Target, a YqcC-like domain-containing protein from Gammaproteobacteria: MSTKHQQLPLLLNALTTALRASNLWQIEQPSTSALASRQPFCIDTLSFAQWLQFIFIEKMQEMLKKNLALPTQISLCPMAEEAFKEKGNTAAELINVIADIDELLSGKREQHLYVR

Starting design, a 93-residue minibinder: NLEPEKKVRVRLRLLDEKGNVLKEKTFEIKVSASPKELATVVAYMLVDAELSDKLDPFEQSYLFSALYQAVKEGKGKKVELNGVRFEIEVEEL

Computed backbone of the complex, before any changes:
């Protein structure tokens, strides 16, 4: 089991925690049609927080469970900074966790807000 | 990053493994353009090139993120996904 497979579960848990702490975790699932969007990030039907919760986390957990190769070309932080810009400091942990995920998977951290 | 009201000219090219241009789109856009406008450009180009079923959602999102950041920075980027090359060129107006 690679370092990425060992560490990604911890980061997905941190992401879930950060989404809940920012009041962005929702109980109701989006419609089937919203989840079936063919656009990047389901940008036409989902908020970025919804895409993280219902698409990204679910898919990463599936890949971990099946011991599949994890993506190496992923960059979530630019969209996260745009999507959460109005939350101010309450989104700092959320943005840092997302940047940690980018860095773990792609080796790059494209972060301008709340850099630690 | 560039000032929000700044405009850029973007040239997005899809290339094969030999460097031949398969598809190209040039457009002008404000740096402040919504993510939805840029996502629409990406989606149309992938459909037009018959690649929408050949790239998984993470790869499509990565291409979008690269384009989004290229516009915000005013800097070109190059992306390779599953042997298909995307070149993003940006010119400040």

The binder lays two helices against the target. Its first helix meets the target loop running from Arg38 through Pro40 and Phe41 to Ile43. From its second helix, Phe58 reaches a hydrophobic patch around target Phe56 and Met60, while Tyr62, Phe64 and Tyr68 cover the target's stretch from Gln73 to Glu82. All the structures and shifts in binding described here come from computation, not experiment. Each round modifies the reference, the best design so far.

## Round 1

P35I, F58L and Q69D together give a predicted loss, and the starting design remains the reference. Ile35 keeps the proline's contacts and adds target Glu82. Leu58 stays in the hydrophobic patch but trades target Ile74 for Trp51. Asp69 gives up packing on target Pro78 and brings a negative charge near Glu110, a plausible cost, though it cannot be separated from the other changes.

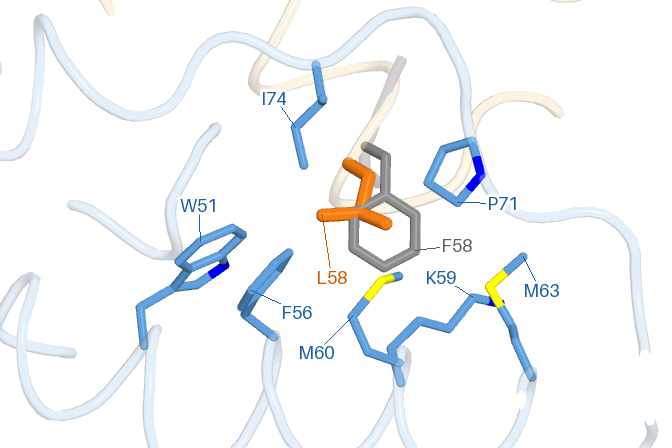
F58L beside target Trp51, Phe56, Met60 and Ile74, with the old side chain gray, the new one orange and target residues blue. In every panel, a dashed line is a polar contact in that particular model; the description keeps to bonds found in a majority of the models.

## Round 2

With A39L, F64Y and S65E, predicted affinity is lower. No reliable pose emerges, so the new contacts cannot be read. Ala39 and Phe64 sat against target Pro40, and Ser65 hydrogen-bonded to the backbone of target Ser75. All three replacements are larger, so crowding is one possibility.

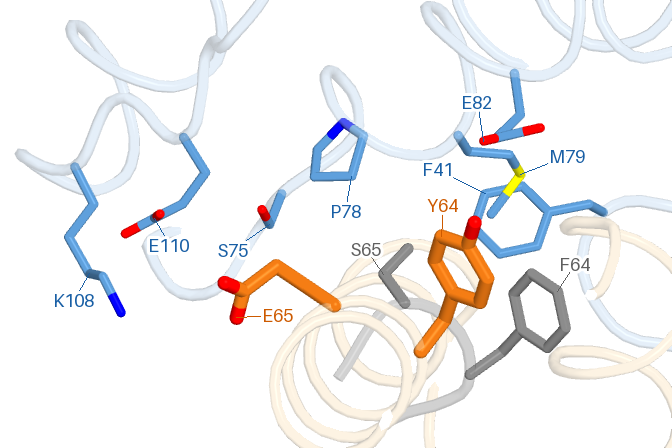
S65E and F64Y with target Phe41, Ser75, Pro78 and Met79.

## Round 3

F58W leaves predicted affinity about level and is not kept. The indole retains the phenylalanine's partners and also reaches target Trp51, Met63 and Pro71, while binder Tyr62 loses target Ile74. The patch appears to have room for a larger ring without rewarding it.

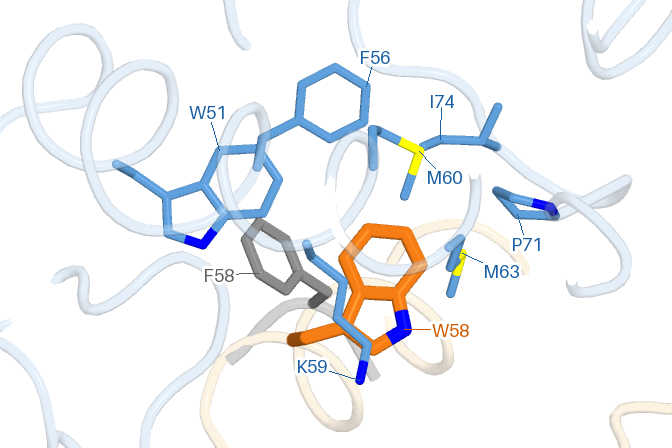
F58W among target Trp51, Phe56, Met60, Met63 and Pro71, with the old binder laid onto the new pose.

## Round 4

S52N, D53S, Q69A and L81K produce a predicted loss. The binder's loop gives up its backbone hydrogen bond and salt bridge to target Arg38. Ala69 only grazes target Pro78, and Lys81 does little with target Gln73, where the leucine packed. A new salt bridge from binder Lys77 to target Glu110 apparently fails to compensate.

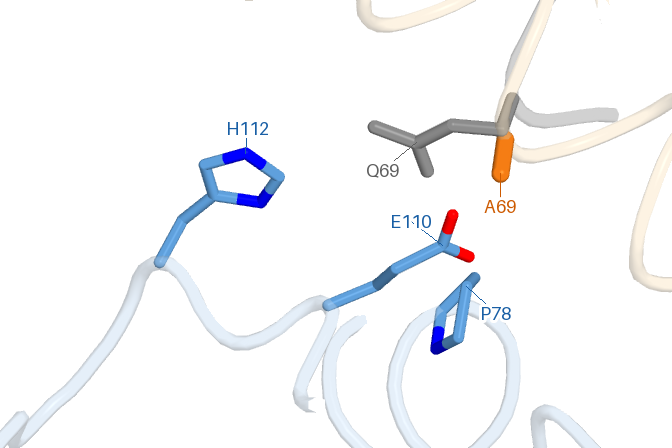
Q69A near target Pro78, Glu110 and His112.

## Round 5

D53R makes no real difference to predicted affinity, and Asp53 stays. The salt bridge to target Arg38 is replaced by two positive charges close together. That such a reversal is tolerated suggests the bridge contributes little, and is unlikely to explain the previous round by itself.

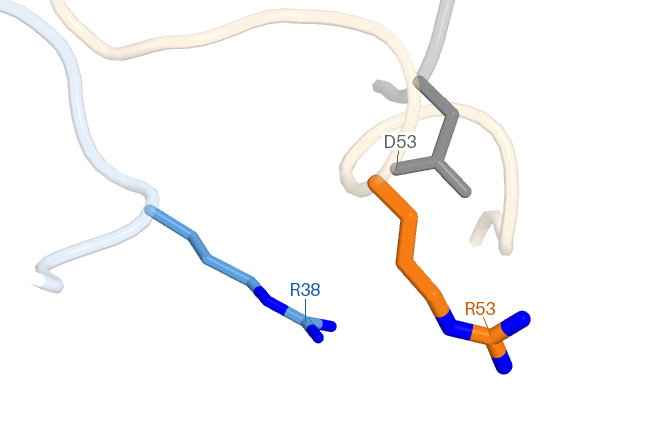
D53R beside target Arg38.

## Round 6

E73I brings a predicted gain and becomes the reference. Glu73, on the binder's second helix, sat near the like-charged target Glu110. The isoleucine makes no lasting target contact, so the benefit probably comes from relieving that repulsion. Binder Tyr62 also picks up a hydrogen bond to target Lys108.

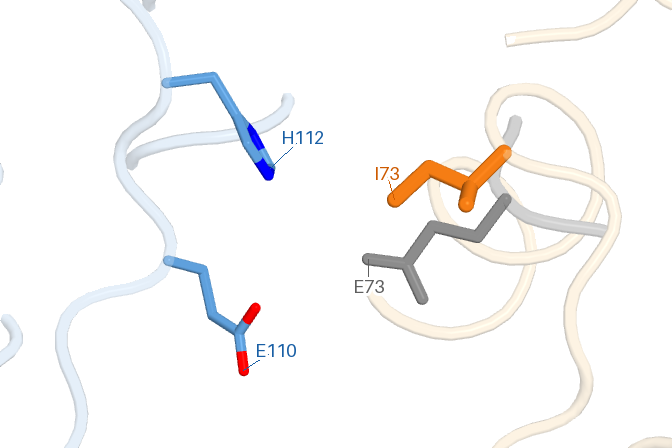
E73I near target Glu110 and His112.

## Round 7

Predicted affinity falls with Q60Y, F64M and E80S. Tyr60 packs on target Pro40, which the glutamine only brushed, but Met64 loses the phenylalanine's contacts with target Ile43 and Met79. Ser80 preserves a backbone hydrogen bond to target Gln73. Thinner packing at position 64 may contribute, as may the loss of binder Ser61's hydrogen bond to the target's Phe41 backbone.

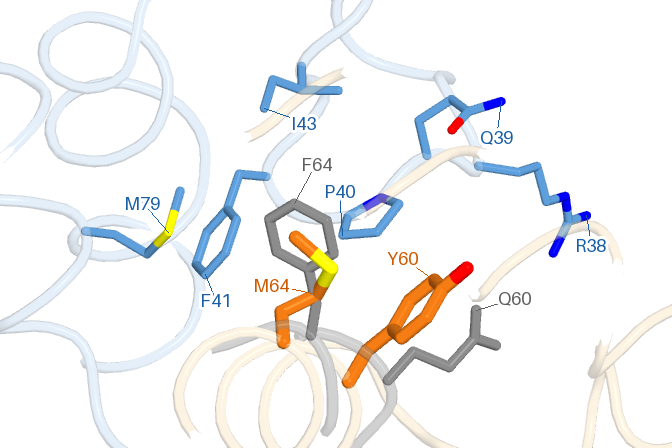
F64M and Q60Y with target Pro40, Phe41, Ile43 and Met79.

## Round 8

P57A, Y62F and S65G yield a predicted gain, and all three pass into the reference. Unlike proline, Ala57 has a backbone NH to donate; it forms a backbone hydrogen bond with target Phe41 and packs on Cys42. Phe62, lacking the hydroxyl, loses the bond to target Lys108 and settles against Pro71, Gln73 and Ile74. Gly65 gives up the hydrogen bond to target Ser75.

The pose shifts, bringing binder Pro35 onto target Pro78 and binder Ala43 onto target Gln39, while Asp53 loses its salt bridge. A better overall seating may be the cause, but no single change can take the credit.

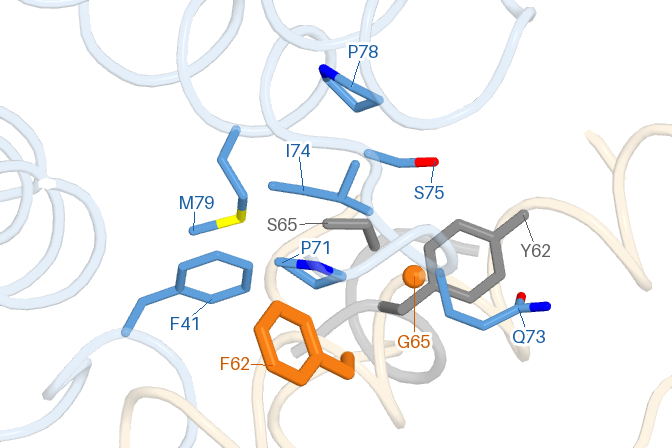
Y62F and S65G with target Pro71, Gln73, Ile74 and Ser75.

## Round 9

F58M, F62M and V79M cause a large predicted loss. Met58 gains target Trp51 but loses Lys59 and Met63, and Met62 holds only target Pro71. On the binder's third strand, Met79 touches target Gln73 just as the valine did. Exchanging both neighbouring rings for flexible chains probably leaves the hydrophobic surface less well filled.

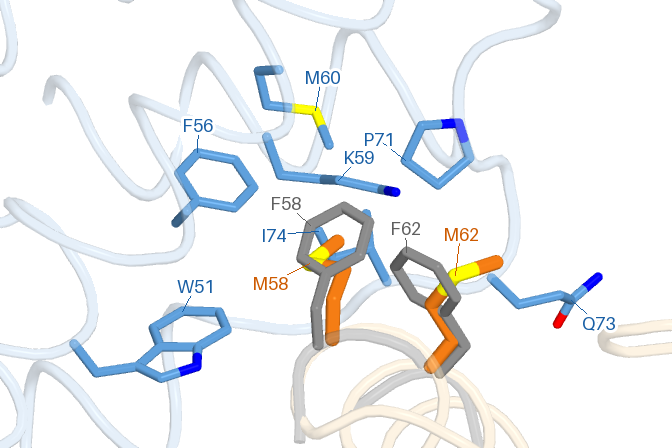
F58M and F62M with target Phe56, Lys59, Met60, Pro71 and Ile74.

## Round 10

After Q60N, F62M and F64T, predicted affinity is much the same, and the reference stands. Asn60 preserves the hydrogen bond that Gln60 now makes to the target's Arg38 backbone. Met62 packs only on target Ile74, and Thr64 keeps target Phe41 while exchanging Met79 for Pro40. Neither ring is therefore indispensable in this combination, which points toward F58M, or the paired loss of rings, as the trouble in round 9.

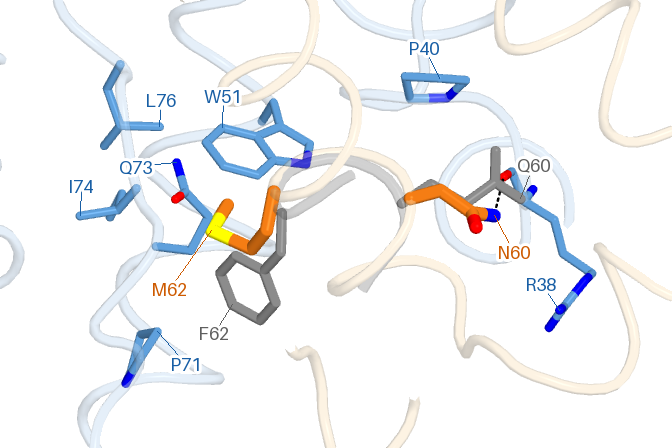
F62M and Q60N with target Arg38, Pro40, Pro71 and Ile74.

## Round 11

V42F alone gives a large predicted loss. Like the valine, the new ring on the first helix packs against target Pro40, but the pose moves. Binder Pro35 leaves target Pro78, Ala43 leaves target Gln39, and Leu55 loses its backbone hydrogen bond to target Arg38. The ring seems too bulky for this close approach to the loop.

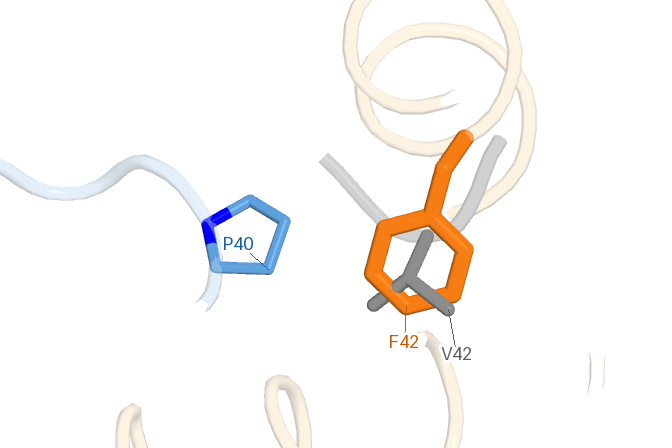
V42F beside target Pro40.

## Round 12

Combining P35N, F64K and Y68F lowers predicted affinity sharply, with no dependable pose to inspect. Previously, Pro35, Phe64 and Tyr68 between them covered target Phe41, Pro78 and Met79. An amide and a charged lysine would be poor partners for that nonpolar surface, though this is an inference from the old contacts only.

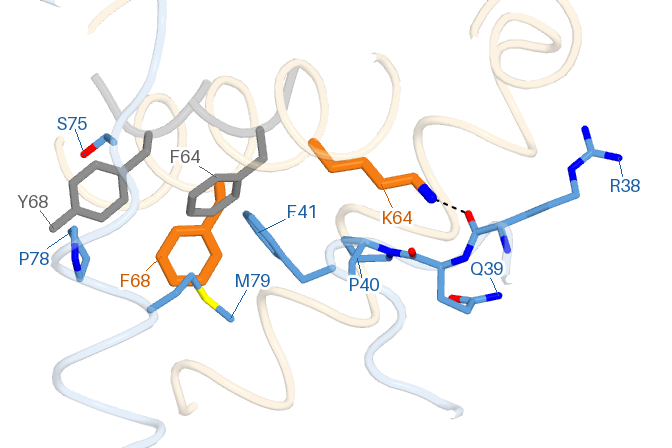
F64K and Y68F with target Phe41, Pro78 and Met79.

## Round 13

A39I, F58Y and F62Q are roughly neutral for predicted affinity and are not carried forward. Ile39 extends from target Pro40 to Phe41 and Met79. Tyr58 loses target Phe56 but stays on Lys59, Met60 and Met63, while Gln62 makes little contact. Extra packing at 39 may offset the loss at 62, and once again an aromatic replacement at 58 is tolerated.

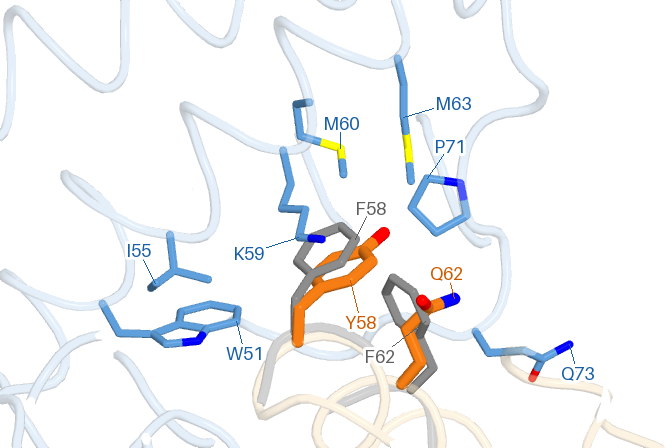
F58Y and F62Q with target Lys59, Met60, Met63, Pro71 and Gln73.

## Round 14

Q60S, G76I and F86Y result in a predicted loss. Positions 76 and 86 have no stable target contact before or after. Ser60 still touches target Pro40 but loses Gln39 and the hydrogen bond to the Arg38 backbone, presumably because it is too short. That is the visible cost, although effects within the binder's fold remain possible.

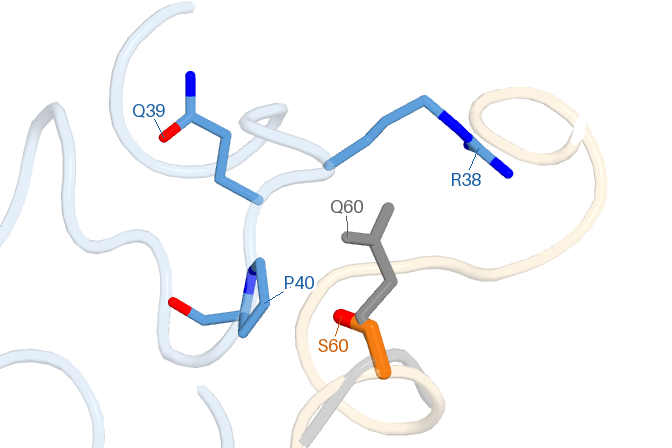
Q60S with target Arg38, Gln39 and Pro40.

## Round 15

For K36P, A39V and Q69L, predicted affinity is lower. Pro36 abandons the lysine's contacts with target Ile43 and Glu82 and may distort the first helix. Val39 adds target Ile43, while Leu69 packs near target Ser75 but cannot make the glutamine's hydrogen bond to it. The pose shifts, and binder Pro35, Val42 and Ala43 all lose contacts.

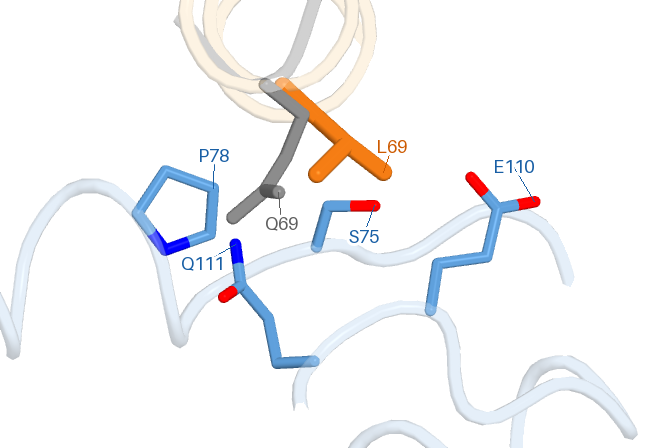
Q69L with target Ser75, Pro78 and Glu110, with the old binder laid onto the new pose.

## Round 16

P35K, D53G and Q60W lead to a predicted loss. Lys35 exchanges target Pro78 for Ile43, and Gly53 removes an already marginal contact with target Arg38. Trp60 loses the hydrogen bond to that arginine's backbone and hardly meets target Pro40. In the shifted pose, binder Ala39 and Val42 also leave Pro40, suggesting a poorer fit around the loop.

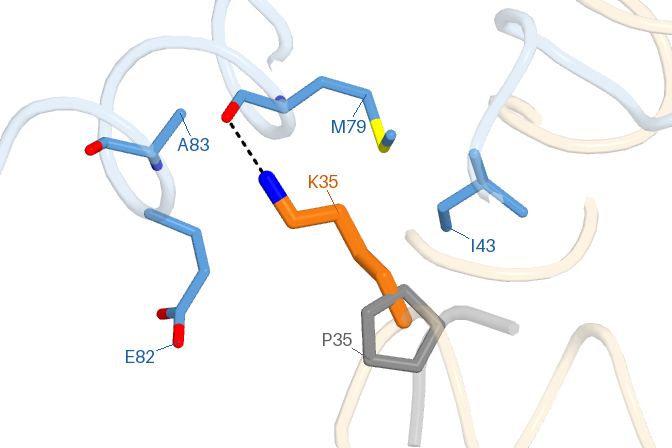
P35K with target Ile43, Met79 and Glu82, with the old binder laid onto the new pose.

## Round 17

F27E, V47A, I73E and G76I give a predicted gain, and all four enter the reference. Only Glu73 touches the target consistently, forming a salt bridge with Lys108, which the isoleucine merely grazed. This undoes round 6, but the pose has since moved, and the glutamate now meets a lysine instead of target Glu110.

Binder Ala39 also gains target Phe41, and Ala66 gains target Gln73. The salt bridge is an attractive explanation, but the other three changes could act indirectly through the fold.

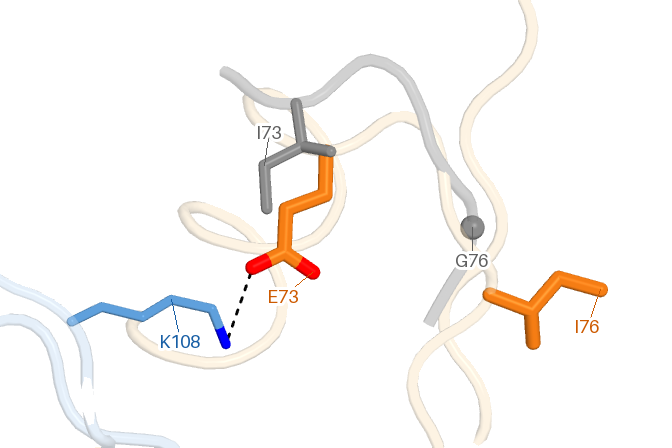
I73E and G76I with target Lys108.

## Round 18

With T40K, A57E and K78Y, the outcome is a predicted loss. Lys40 and Tyr78 lose only faint contacts. Glu57 actually makes more than the alanine, hydrogen-bonding to target Trp51 and the Phe41 backbone. However, binder Asp56 loses its salt bridge to target Lys59, and Phe58 slips off target Ile55 and Met63. Disturbing these neighbours and partly burying a carboxylate may outweigh the new bonds.

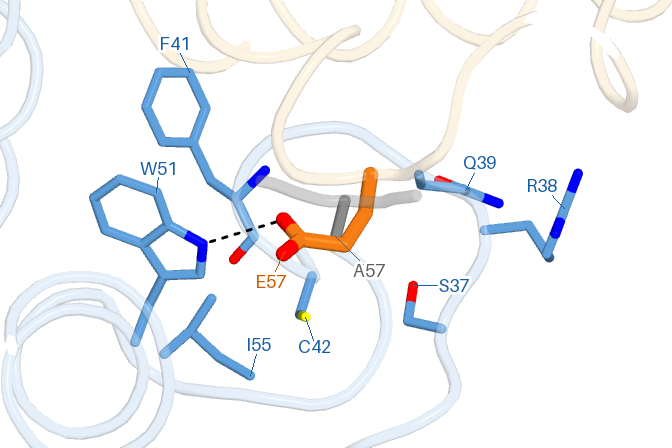
A57E with target Arg38, Gln39, Phe41, Cys42 and Trp51.

## Round 19

V42A, S61D, F62M and F64M produce a large predicted loss. Ala42 scarcely reaches target Pro40. Asp61 gains hydrogen bonds but places a charge against target Phe41 and Trp51, where shedding water is likely to be costly. Met62 trades target Pro71 for Trp51, while Met64 keeps the ring's partners. The pose shifts, and the first helix loses its contacts with target Pro78 and Phe41.

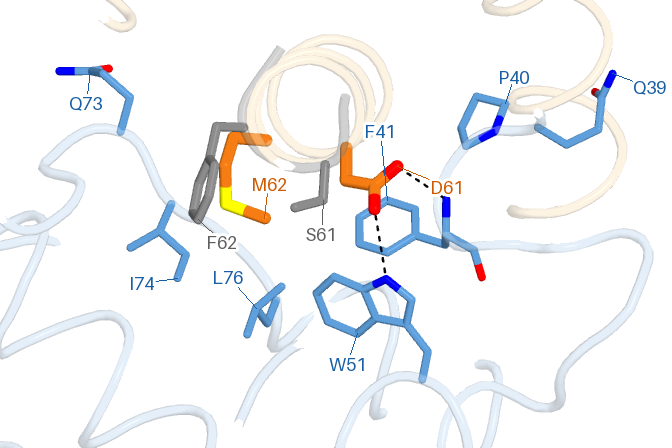
S61D and F62M with target Pro40, Phe41, Trp51 and Ile74.

## What the target wants

The best design is the reference from round 17: NLEPEKKVRVRLRLLDEKGNVLKEKTEEIKVSASPKELATVVAYMLADAELSDKLDAFEQSFLFGALYQAVKEGKIKKVELNGVRFEIEVEEL

It differs from the start by F27E, V47A, P57A, Y62F, S65G and G76I, with position 73 back at glutamate. Its predicted affinity is far higher, and its interface is modelled with confidence.

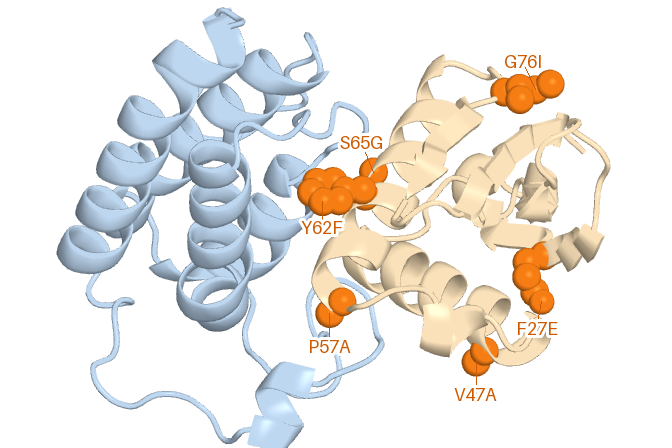
The final complex, with the target pale blue, the binder pale orange and side chains that differ from the start as orange spheres.

The predictions favor an aromatic ring at binder position 58, against target Phe56, Met60 and Met63, with no advantage in going beyond phenylalanine. Phe62 and Phe64 cover the target's Pro71/Ile74 and Phe41/Met79 surfaces, though both can be replaced in some combinations. Around the target's Pro40 loop, the preference is for a close fit: valine at 42, small uncharged residues at 57 and 61, and an amide at 60 that reaches the Arg38 backbone.

Pro35 and Tyr68 cover target Pro78, and Gln69 supplies a hydrogen bond nearby. Every design replacing one of these has lower predicted affinity, though always with other changes present. Charge at 73 depends on the pose, with glutamate appearing favorable beside target Lys108 and unfavorable beside Glu110.

The clearest thing to avoid is a bulky ring at 42. More tentatively, the predictions disfavor nonaromatic residues at 58 and charges at 57, 61 or 64, even where those charges add hydrogen bonds.